# Mutations at the interface of an antibody Fv with a LacI family regulator

The target was a LacI family transcriptional regulator from Spirochaetia.

Target sequence: MTATGGYQATKTLISRGKIPTAIFCSNDTVAMGVLKALDEAGIHVPNDLSLIGFDNIEATAFTKPALTTIDIPKRDLGRLAVKTLLDRIESKRTFPISVRLPFTLIRRESCKEVADE

Starting Fv, with VH and VL each numbered sequentially: VH: EVQLQESGPSLVKPSQTLSLTCSVTGDSVTNDAWSWIRKFPGNKLEYMGYIFYFGSAYYHPSLKSRISITRDTSKNQYYLQLNSVTTEDTATYYCASGGGEVWGAGTTVTVSS VL: DIVLTQSPATLSVTPGDSVSLSCRASQSIGSELHWYQQKSHESPRLLIKYATQSMSGIPSRFSGSGSGTDFTLSINSVETEDFGMYFCQQAYSPPPTFGGGTKLEIK

In silico complex, binder last:
Amino acid sequence: MTATGGYQATKTLISRGKIPTAIFCSNDTVAMGVLKALDEAGIHVPNDLSLIGFDNIEATAFTKPALTTIDIPKRDLGRLAVKTLLDRIESKRTFPISVRLPFTLIRRESCKEVADE
Amino acid sequence: EVQLQESGPSLVKPSQTLSLTCSVTGDSVTNDAWSWIRKFPGNKLEYMGYIFYFGSAYYHPSLKSRISITRDTSKNQYYLQLNSVTTEDTATYYCASGGGEVWGAGTTVTVSS
Amino acid sequence: DIVLTQSPATLSVTPGDSVSLSCRASQSIGSELHWYQQKSHESPRLLIKYATQSMSGIPSRFSGSGSGTDFTLSINSVETEDFGMYFCQQAYSPPPTFGGGTKLEIK
């Protein structure tokens, strides 16, 4: 999924007249495409809808608005992938395993709170 | 059973503002996007714009300088305002749901001296 | 703007004939193409959504096909109530645009 993909998908949502209250993108690069299409249509983030990326790439601090996103421990993910591969080779493991890594919500400017009364 | 009904003048003079109302029944105006579409003599359809559920509107670029689409949630209505009309704005004007599932009956507006 | 070209402009047929109406887009629009029918003195009626999805209550003789740039509305065994205008409309990229229409008329 690319920035151009996010841009076009958002333009299609605009053309359909069916915009959600929030968009959670598969990654920050897609979210940047989404931001561009919303801006061209005069739809304001976060006031009209909330937008969340994923990966916490450096550029997300400098977008307009700055993008709320999710940080994952990329180094630890890489170390774990290598360790898991070596474990499979050495032990001749025949079943899949799942590993959960922590993630952190990086709050910036692209989401709004829902107001209570 | 959503229903839409246009209302407004059938005759407007050049340079004046065309103002139309769409009354929505069977659904809240805040639950969908709502559009204005017009059909010119000669059967050409033009999507003029729509108002989103969050209250902002999208406008056809050729109309952006003179169009306004707004709503009144307490009356469950949305509105078209088209400034500085010319004879080229003579058309049948429709209100419709954002996906085109429901249309009003249409109102014919003639722009003439 | 994405231009939709409908052909033929007029299609004259006898009830019972099967017909195909063409809509061609100026660029690929995937499946973001809708078909409307408008009879005399009526508002448009959505027949087919997303190129192939018939709306509830639409007679089975209507079907849509195509993707990308070339789309077809097929009417199997035209009935007298089917005469009127047919428009395609794209929802791929704003602004949404309509084709020029095909008039289906009695021969």
């Amino acid at each position: 999924m690319t920035a151009t993909g996010g841009y076009q998908a958002t333009k299609t949502l605009i053309s359909r007249g069916k915009i959600p209250t929030a968009i959670f993108c598969s990654n920050d690069t897609v979210a940047m495409g989404v931001l561009k299409a919303l801006d061209e249509a005069g739809i304001h983030v976060p006031n009209d809808l909330s937008l969340i990326g994923f990966d916490n790439i450096e550029a997300t601090a400098f977008t307009k608005p700055a993008l709320t996103t999710i940080d994952i421990p990329k180094r630890d993910l890489g170390r774990l992938a290598v360790k898991t591969l070596l474990d499979r080779i050495e032990s001749k493991r025949t079943f899949p395993i799942s590993v959960r890594l922590p993630f952190t919500l990086i709050r910036r400017e692209s989401c709004k709170e829902v107001a209570d009364e | 059973e959503v229903q839409l009904q246009e209302s407004g003048p059938s005759l407007v003079k050049p340079s004046q503002t065309l103002s139309l109302t769409c009354s929505v029944t069977g659904d809240s105006v805040t639950n969908d996007a709502w559009s204005w579409i017009r059909k010119f003599p000669g059967n050409k359809l033009e999507y003029m714009g729509y108002i989103f559920y969050f209250g902002s509107a999208y406008y056809h670029p050729s109309l952006k300088s003179r169009i306004s689409i707004t709503r009144d949630t307490s009356k469950n209505q949305y509105y078209l305002q088209l400034n500085s009309v010319t004879t080229e704005d003579t058309a049948t004007y429709y209100c419709a749901s954002g996906g085109g599932e429901v249309w009003g009956a249409g109102t014919t507006v003639t722009v003439s001296s | 703007d994405i231009v939709l070209t409908q052909s033929p402009a007029t299609l004259s047929v006898t009830p019972g004939d099967s017909v195909s109406l063409s809509c061609r887009a100026s660029q690929s629009i995937g499946s973001e193409l809708h078909w409307y029918q408008q009879k005399s003195h009526e508002s448009p009626r959505l027949l087919i959504k997303y190129a192939t999805q018939s709306m509830s209550g639409i007679p089975s003789r209507f079907s849509g096909s195509g993707s990308g740039t070339d789309f077809t509305l097929s009417i199997n065994s035209v009935e007298t109530e089917d005469f009127g205008m047919y428009f395609c409309q794209q929802a791929y990229s704003p602004p949404p645009t309509f084709g020029g229409g095909t008039k289906l008329e009695i021969k």

All structures and effects described here are computed predictions, and none was tested experimentally.

## CDR-L3 and the tip of CDR-H2

The first mutant carried VL Tyr92→His. The tyrosine lay against target Gln8, and its backbone hydrogen-bonded to Gln8 and Thr12. The mutation was predicted to disfavor complex formation strongly, and the starting Fv remained the best design so far. The mutant could not be placed reliably on the target, so its contacts were unknown. A smaller, more polar ring may have been a poor cover for this part of the target helix.

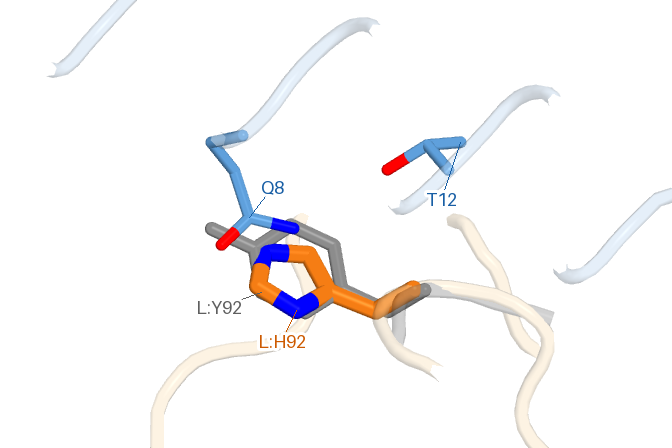
VL Tyr92→His beside target Gln8 and Thr12, with the old side chain in gray, the new one in orange and target residues in blue. The close-ups each come from a single predicted structure, whose polar contacts are dashed; the text follows the consensus of the predictions, so the two can differ.

VH Phe54→Tyr added a hydroxyl to a ring that rested on target Ile19, Ile43 and Asp48. This impaired predicted binding, and phenylalanine was kept. No dependable structure emerged, but the hydroxyl may have been costly to strip of water beside two isoleucines.

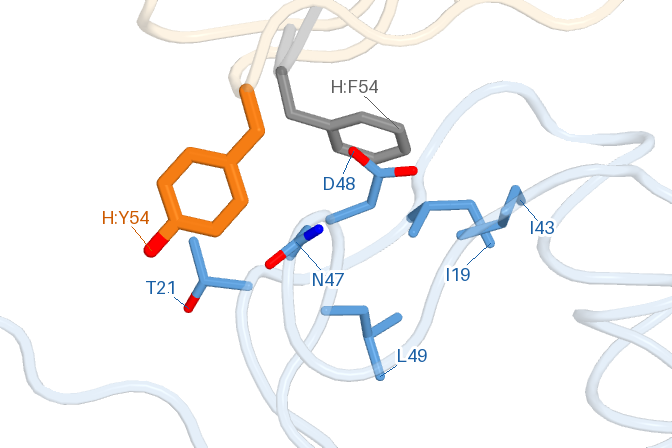
VH Phe54→Tyr among target Ile19, Ile43, Asp48 and their neighbors.

VL Pro94→Gln replaced a proline in contact with target Lys11 and Ile14. The predicted effect was much weaker binding, and the mutation was dropped. The geometry of this complex was uncertain. Proline restricts the backbone and offers a compact nonpolar surface, and glutamine plausibly sacrificed both properties.

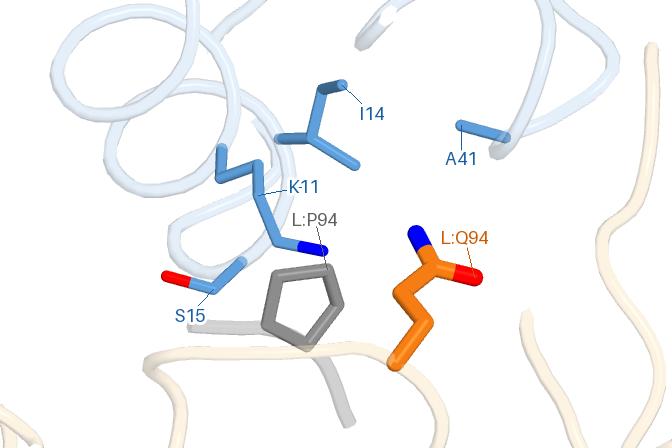
VL Pro94→Gln with target Lys11, Ile14, Ser15 and Ala41.

VL Ser93→Thr altered a residue that hydrogen-bonded to target Lys11 and, through its backbone, to Ser15. In this mutant, the predicted association was about as strong as in the best design so far, and serine stayed. Threonine formed a hydrogen bond to target Gln8 instead, which may have offset the lost bonds.

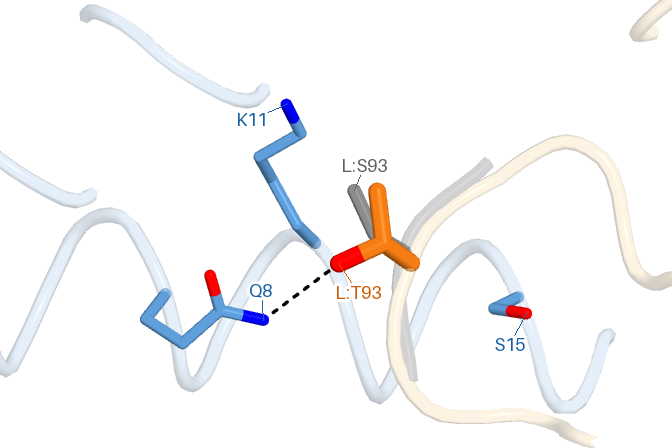
VL Ser93→Thr with target Gln8, Lys11 and Ser15.

## Target Arg16, Lys18 and the flanking surfaces

VH Glu101→Asp shortened the CDR-H3 side chain that formed a salt bridge with target Lys18. Compared with the best design so far, the mutant was expected to be an equally good binder, and it was not adopted. Aspartate made no persistent contact with the target. The bridge thus seemed dispensable, perhaps because VH Asp32 also paired with Lys18.

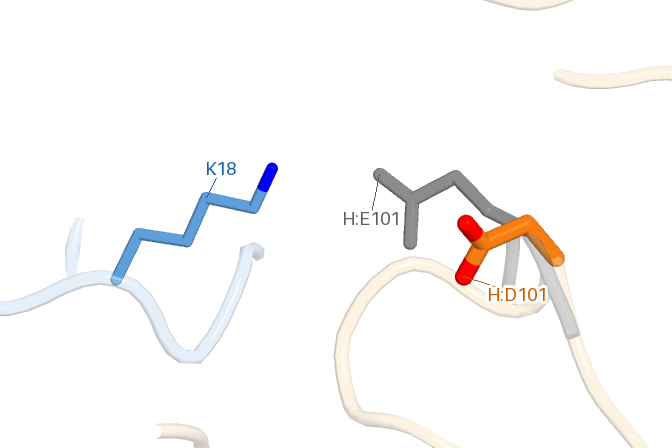
VH Glu101→Asp with target Lys18.

VL Tyr50→Asp put an acid in place of a CDR-L2 ring that leaned on target Arg16. The mutant was predicted to bind much like the best design so far, which kept its tyrosine. Aspartate only grazed Arg16 and formed no salt bridge. Elsewhere, VH Tyr50 gained contact with target Gly17 while VH Tyr58 lost contact with Ala41, so small changes may have cancelled out.

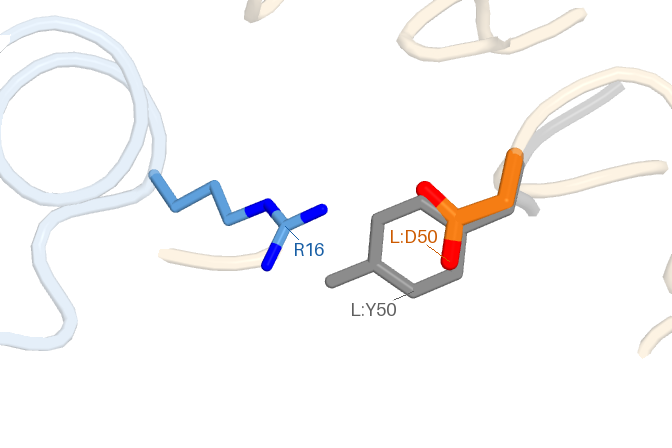
VL Tyr50→Asp with target Arg16.

VL Tyr92→Phe removed the hydroxyl from the residue that covered target Gln8 and bonded through its backbone to Gln8 and Thr12. As modelled, this left complex formation unaffected, and it was not carried forward. Phenylalanine preserved all of those contacts. Taken with the histidine mutant, this suggested that the six-membered ring mattered and the hydroxyl did not.

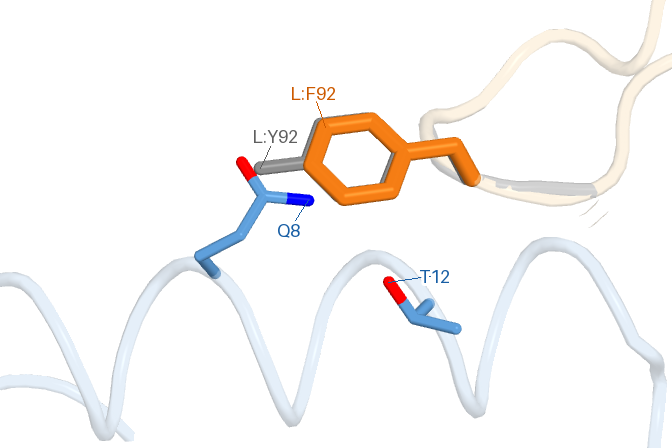
VL Tyr92→Phe with target Gln8 and Thr12.

VH Ser56→His replaced a hydrogen-bond partner of target Asp48. It made essentially no difference to predicted binding, and serine was retained. Histidine only brushed target His44 and Asp48, and VH Tyr58 lost its contact with Ala41. The contacts did not explain why these losses were tolerated.

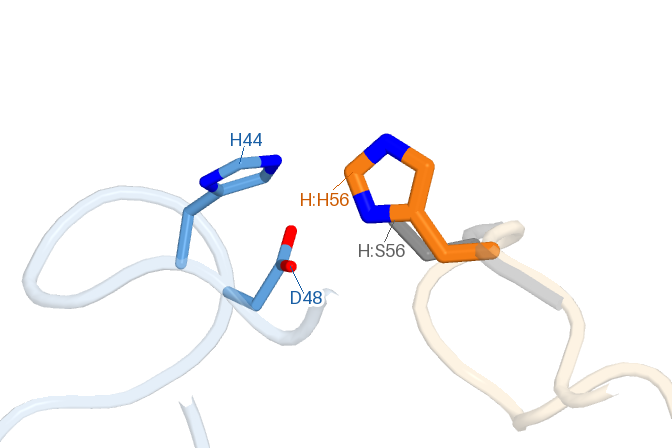
VH Ser56→His with target His44 and Asp48.

VH Gly99→Pro changed a CDR-H3 residue in marginal contact with target Arg16 and Lys18. The predicted effect was stronger binding, and this mutant became the best design so far. Proline touched the same residues just as lightly, while VH Tyr50 gained contact with target Gly17. Exchanging the most flexible residue for the most constrained may have held the loop in a shape suited to binding.

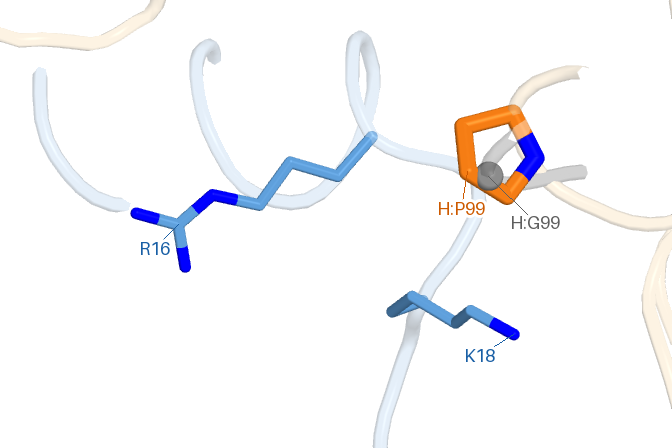
VH Gly99→Pro with target Arg16 and Lys18.

## CDR-H2 and the target isoleucines

With VH Pro99 in place, VH Phe54→Asn substituted a small amide for the ring lying on target Ile19, Ile43 and Asp48. The modelled association was weaker than in the best design so far, and the mutation was discarded. Asparagine hydrogen-bonded to the Asp48 backbone but gave up the ring's packing. Nearby, VH Ser56 kept touching Asp48 without its hydrogen bond, and VH Tyr53 rearranged its contacts with Ile19 and Thr21. Both substitutions at position 54 pointed to a preference for a wholly nonpolar ring.

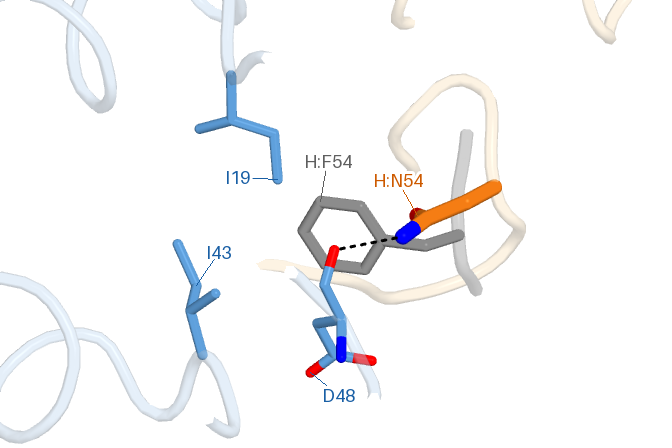
VH Phe54→Asn with target Ile19, Ile43 and Asp48.

VH Tyr50→Phe removed the hydroxyl from a residue that hydrogen-bonded to the backbone of target Ile14 and sat against Ile14 and Gly17. Relative to the best design so far, this mutant was predicted to be the stronger binder, and Phe50 was carried forward with Pro99. The new ring made only glancing contact with Ile14 and Ser15, so the contacts did not account for the gain. Possibly the hydroxyl had cost more to bury than its hydrogen bond repaid.

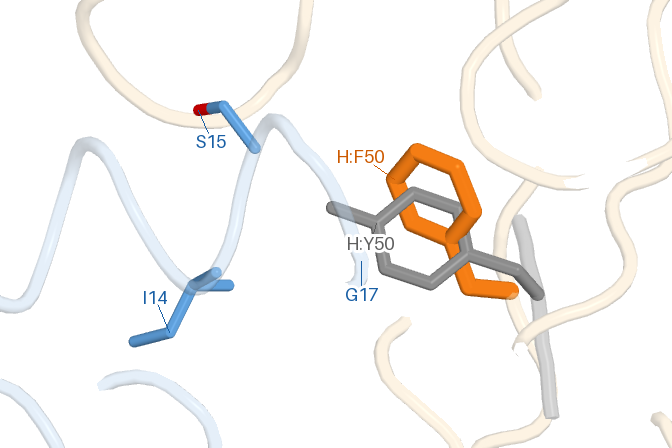
VH Tyr50→Phe with target Ile14, Ser15 and Gly17.

VH Ser56→Leu exchanged the serine bonded to target Asp48 for a branched hydrophobic residue. The mutant was predicted to be a weaker binder than the best design so far and was set aside. Leucine reached target Ile43 but could not replace the hydrogen bond. VH Tyr53 also stopped packing against Ile19, VH Tyr58 left Ala41, and the backbone-to-backbone bond between VL Tyr92 and Thr12 disappeared. Because histidine had been tolerated without the Asp48 bond, this wider disturbance seemed the likelier cause.

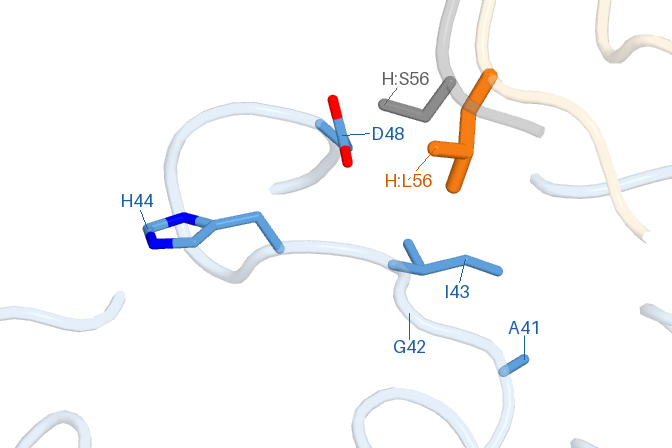
VH Ser56→Leu with target Ala41, Gly42, Ile43, His44 and Asp48.

## The VL loops along the target helix

VL Ser93→Asp placed a negative charge where serine, in the best design so far, hydrogen-bonded to target Gln8 and through its backbone to Ser15. It was expected to leave complex formation unchanged and was not kept. Aspartate preserved both bonds and added a salt bridge to target Lys11, while VH Phe50 gained contact with Gly17. The bridge may have done no more than repay the cost of drawing the charges out of water.

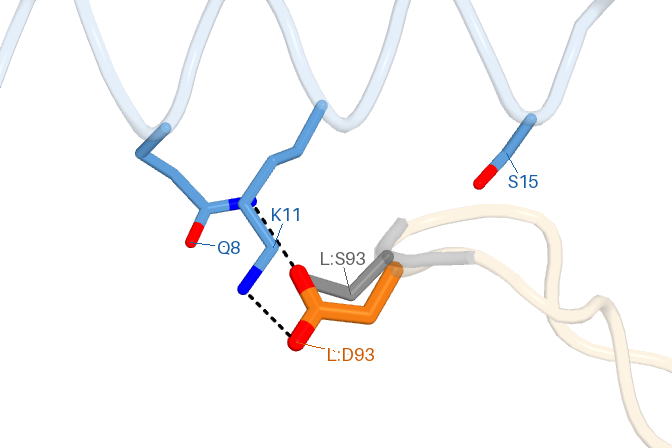
VL Ser93→Asp with target Gln8, Lys11 and Ser15.

VL Ser93→Phe replaced the same partner of target Gln8 and Ser15 with a large ring. This had no real effect on predicted binding, and serine again stayed. Phenylalanine lost the Gln8 bond, settled against target Tyr7 and Lys11, and kept the backbone bond to Ser15. VH Phe50 again reached Gly17. The similar outcomes of such different side chains suggested that position 93 was permissive.

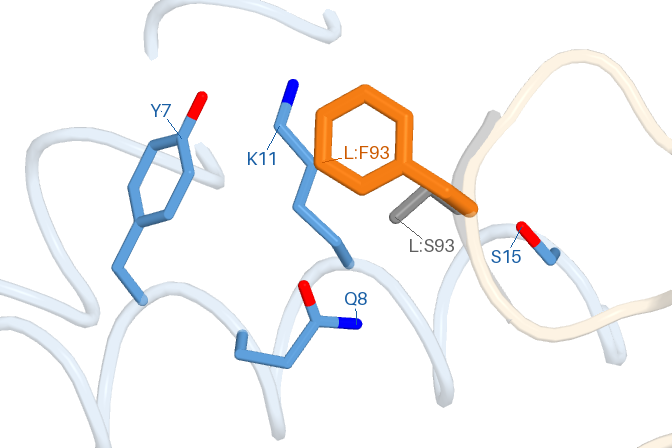
VL Ser93→Phe with target Tyr7, Gln8, Lys11 and Ser15.

VL Glu32→Asp shortened a CDR-L1 residue that touched target Thr12 and formed a salt bridge with Arg16. Predicted binding became neither stronger nor weaker, and glutamate was retained. Aspartate held the bridge but no longer reached Thr12. Elsewhere, VL Pro94 gained contact with Ser15, and VH Tyr53 lost its packing against Ile19. Chain length seemed to matter little while the charge pair survived.

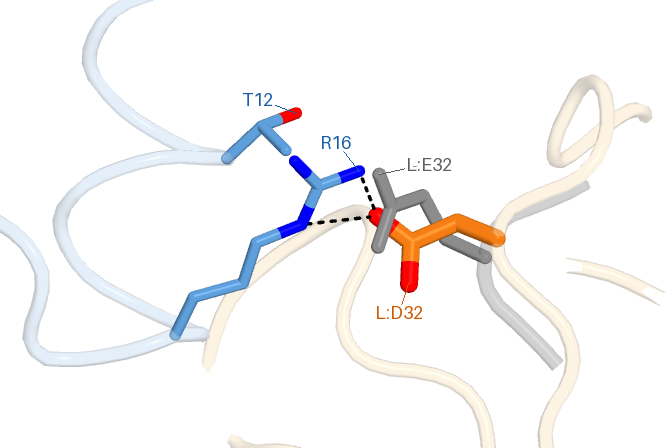
VL Glu32→Asp with target Thr12 and Arg16.

VL Tyr92→Gln introduced a flexible amide where tyrosine covered target Gln8 and made backbone bonds to Gln8 and Thr12. The computed association was weaker than in the best design so far, so tyrosine remained. Glutamine kept only a backbone hydrogen bond to Thr12. In line with the histidine and phenylalanine mutants, a largely nonpolar ring may have been needed both to cover Gln8 and to position the backbone.

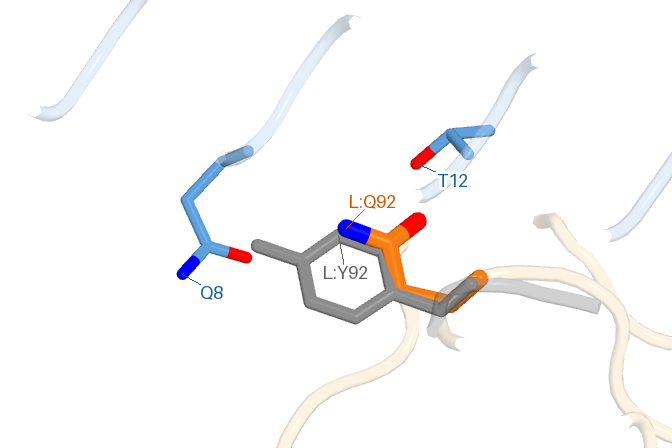
VL Tyr92→Gln with target Gln8 and Thr12.

VL Ala91→Val enlarged a side chain that rested on target Ser15. Against the best design so far, this mutant was expected to be the stronger binder, and the mutation was adopted. Valine contacted both Ser15 and Arg16. VH Phe50 now lay against Ser15 and Gly17, although VL Pro96 lost contact with Ser15. The added methyl groups plausibly filled space at the end of the helix and tightened the fit of both chains.

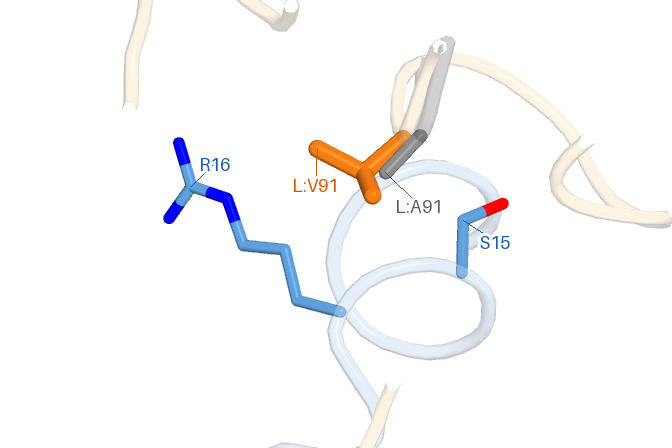
VL Ala91→Val with target Ser15 and Arg16.

## The interface as a whole

The best design overall combined VH Gly99→Pro, VH Tyr50→Phe and VL Ala91→Val. It was predicted to bind far better than the starting Fv, with moderate confidence in the modelled interface.

Final sequence: VH: EVQLQESGPSLVKPSQTLSLTCSVTGDSVTNDAWSWIRKFPGNKLEYMGFIFYFGSAYYHPSLKSRISITRDTSKNQYYLQLNSVTTEDTATYYCASGPGEVWGAGTTVTVSS VL: DIVLTQSPATLSVTPGDSVSLSCRASQSIGSELHWYQQKSHESPRLLIKYATQSMSGIPSRFSGSGSGTDFTLSINSVETEDFGMYFCQQVYSPPPTFGGGTKLEIK

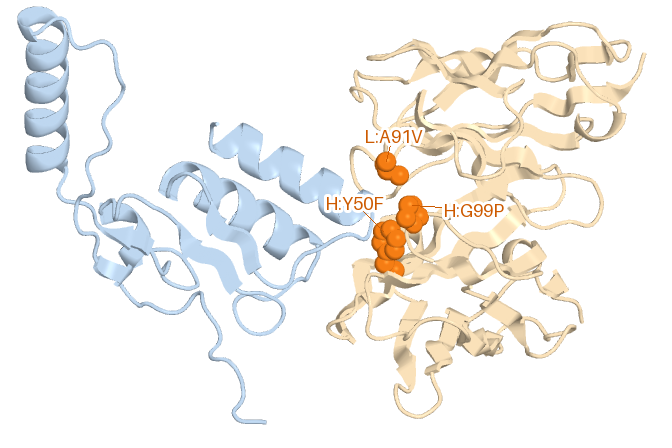
The final complex, with the target in pale blue, the Fv in pale orange and side chains that differ from the start as orange spheres.

The predictions favored nonpolar side chains around target Ser15, Arg16 and Gly17, where the helix gives way to a loop. These were valine at VL 91, phenylalanine at VH 50 and proline at VH 99, which rested against Arg16 in the final model. They also favored keeping phenylalanine at VH 54 over target Ile19 and Ile43, tyrosine or phenylalanine at VL 92 over Gln8, and proline at VL 94 beside Lys11 and Ile14. Acidic residues at VH 32 and VL 32 paired with target Lys18 and Arg16, respectively, although no mutant removed either charge.

Substitutions at VL 93, VL 50 and VH 101 made little predicted difference, even when a salt bridge was gained or lost. The predictions argued against more polar replacements at VH 54, VL 92 and VL 94, and against leucine at VH 56. Overall, they favored close nonpolar packing and constrained loops over additional polar bonds.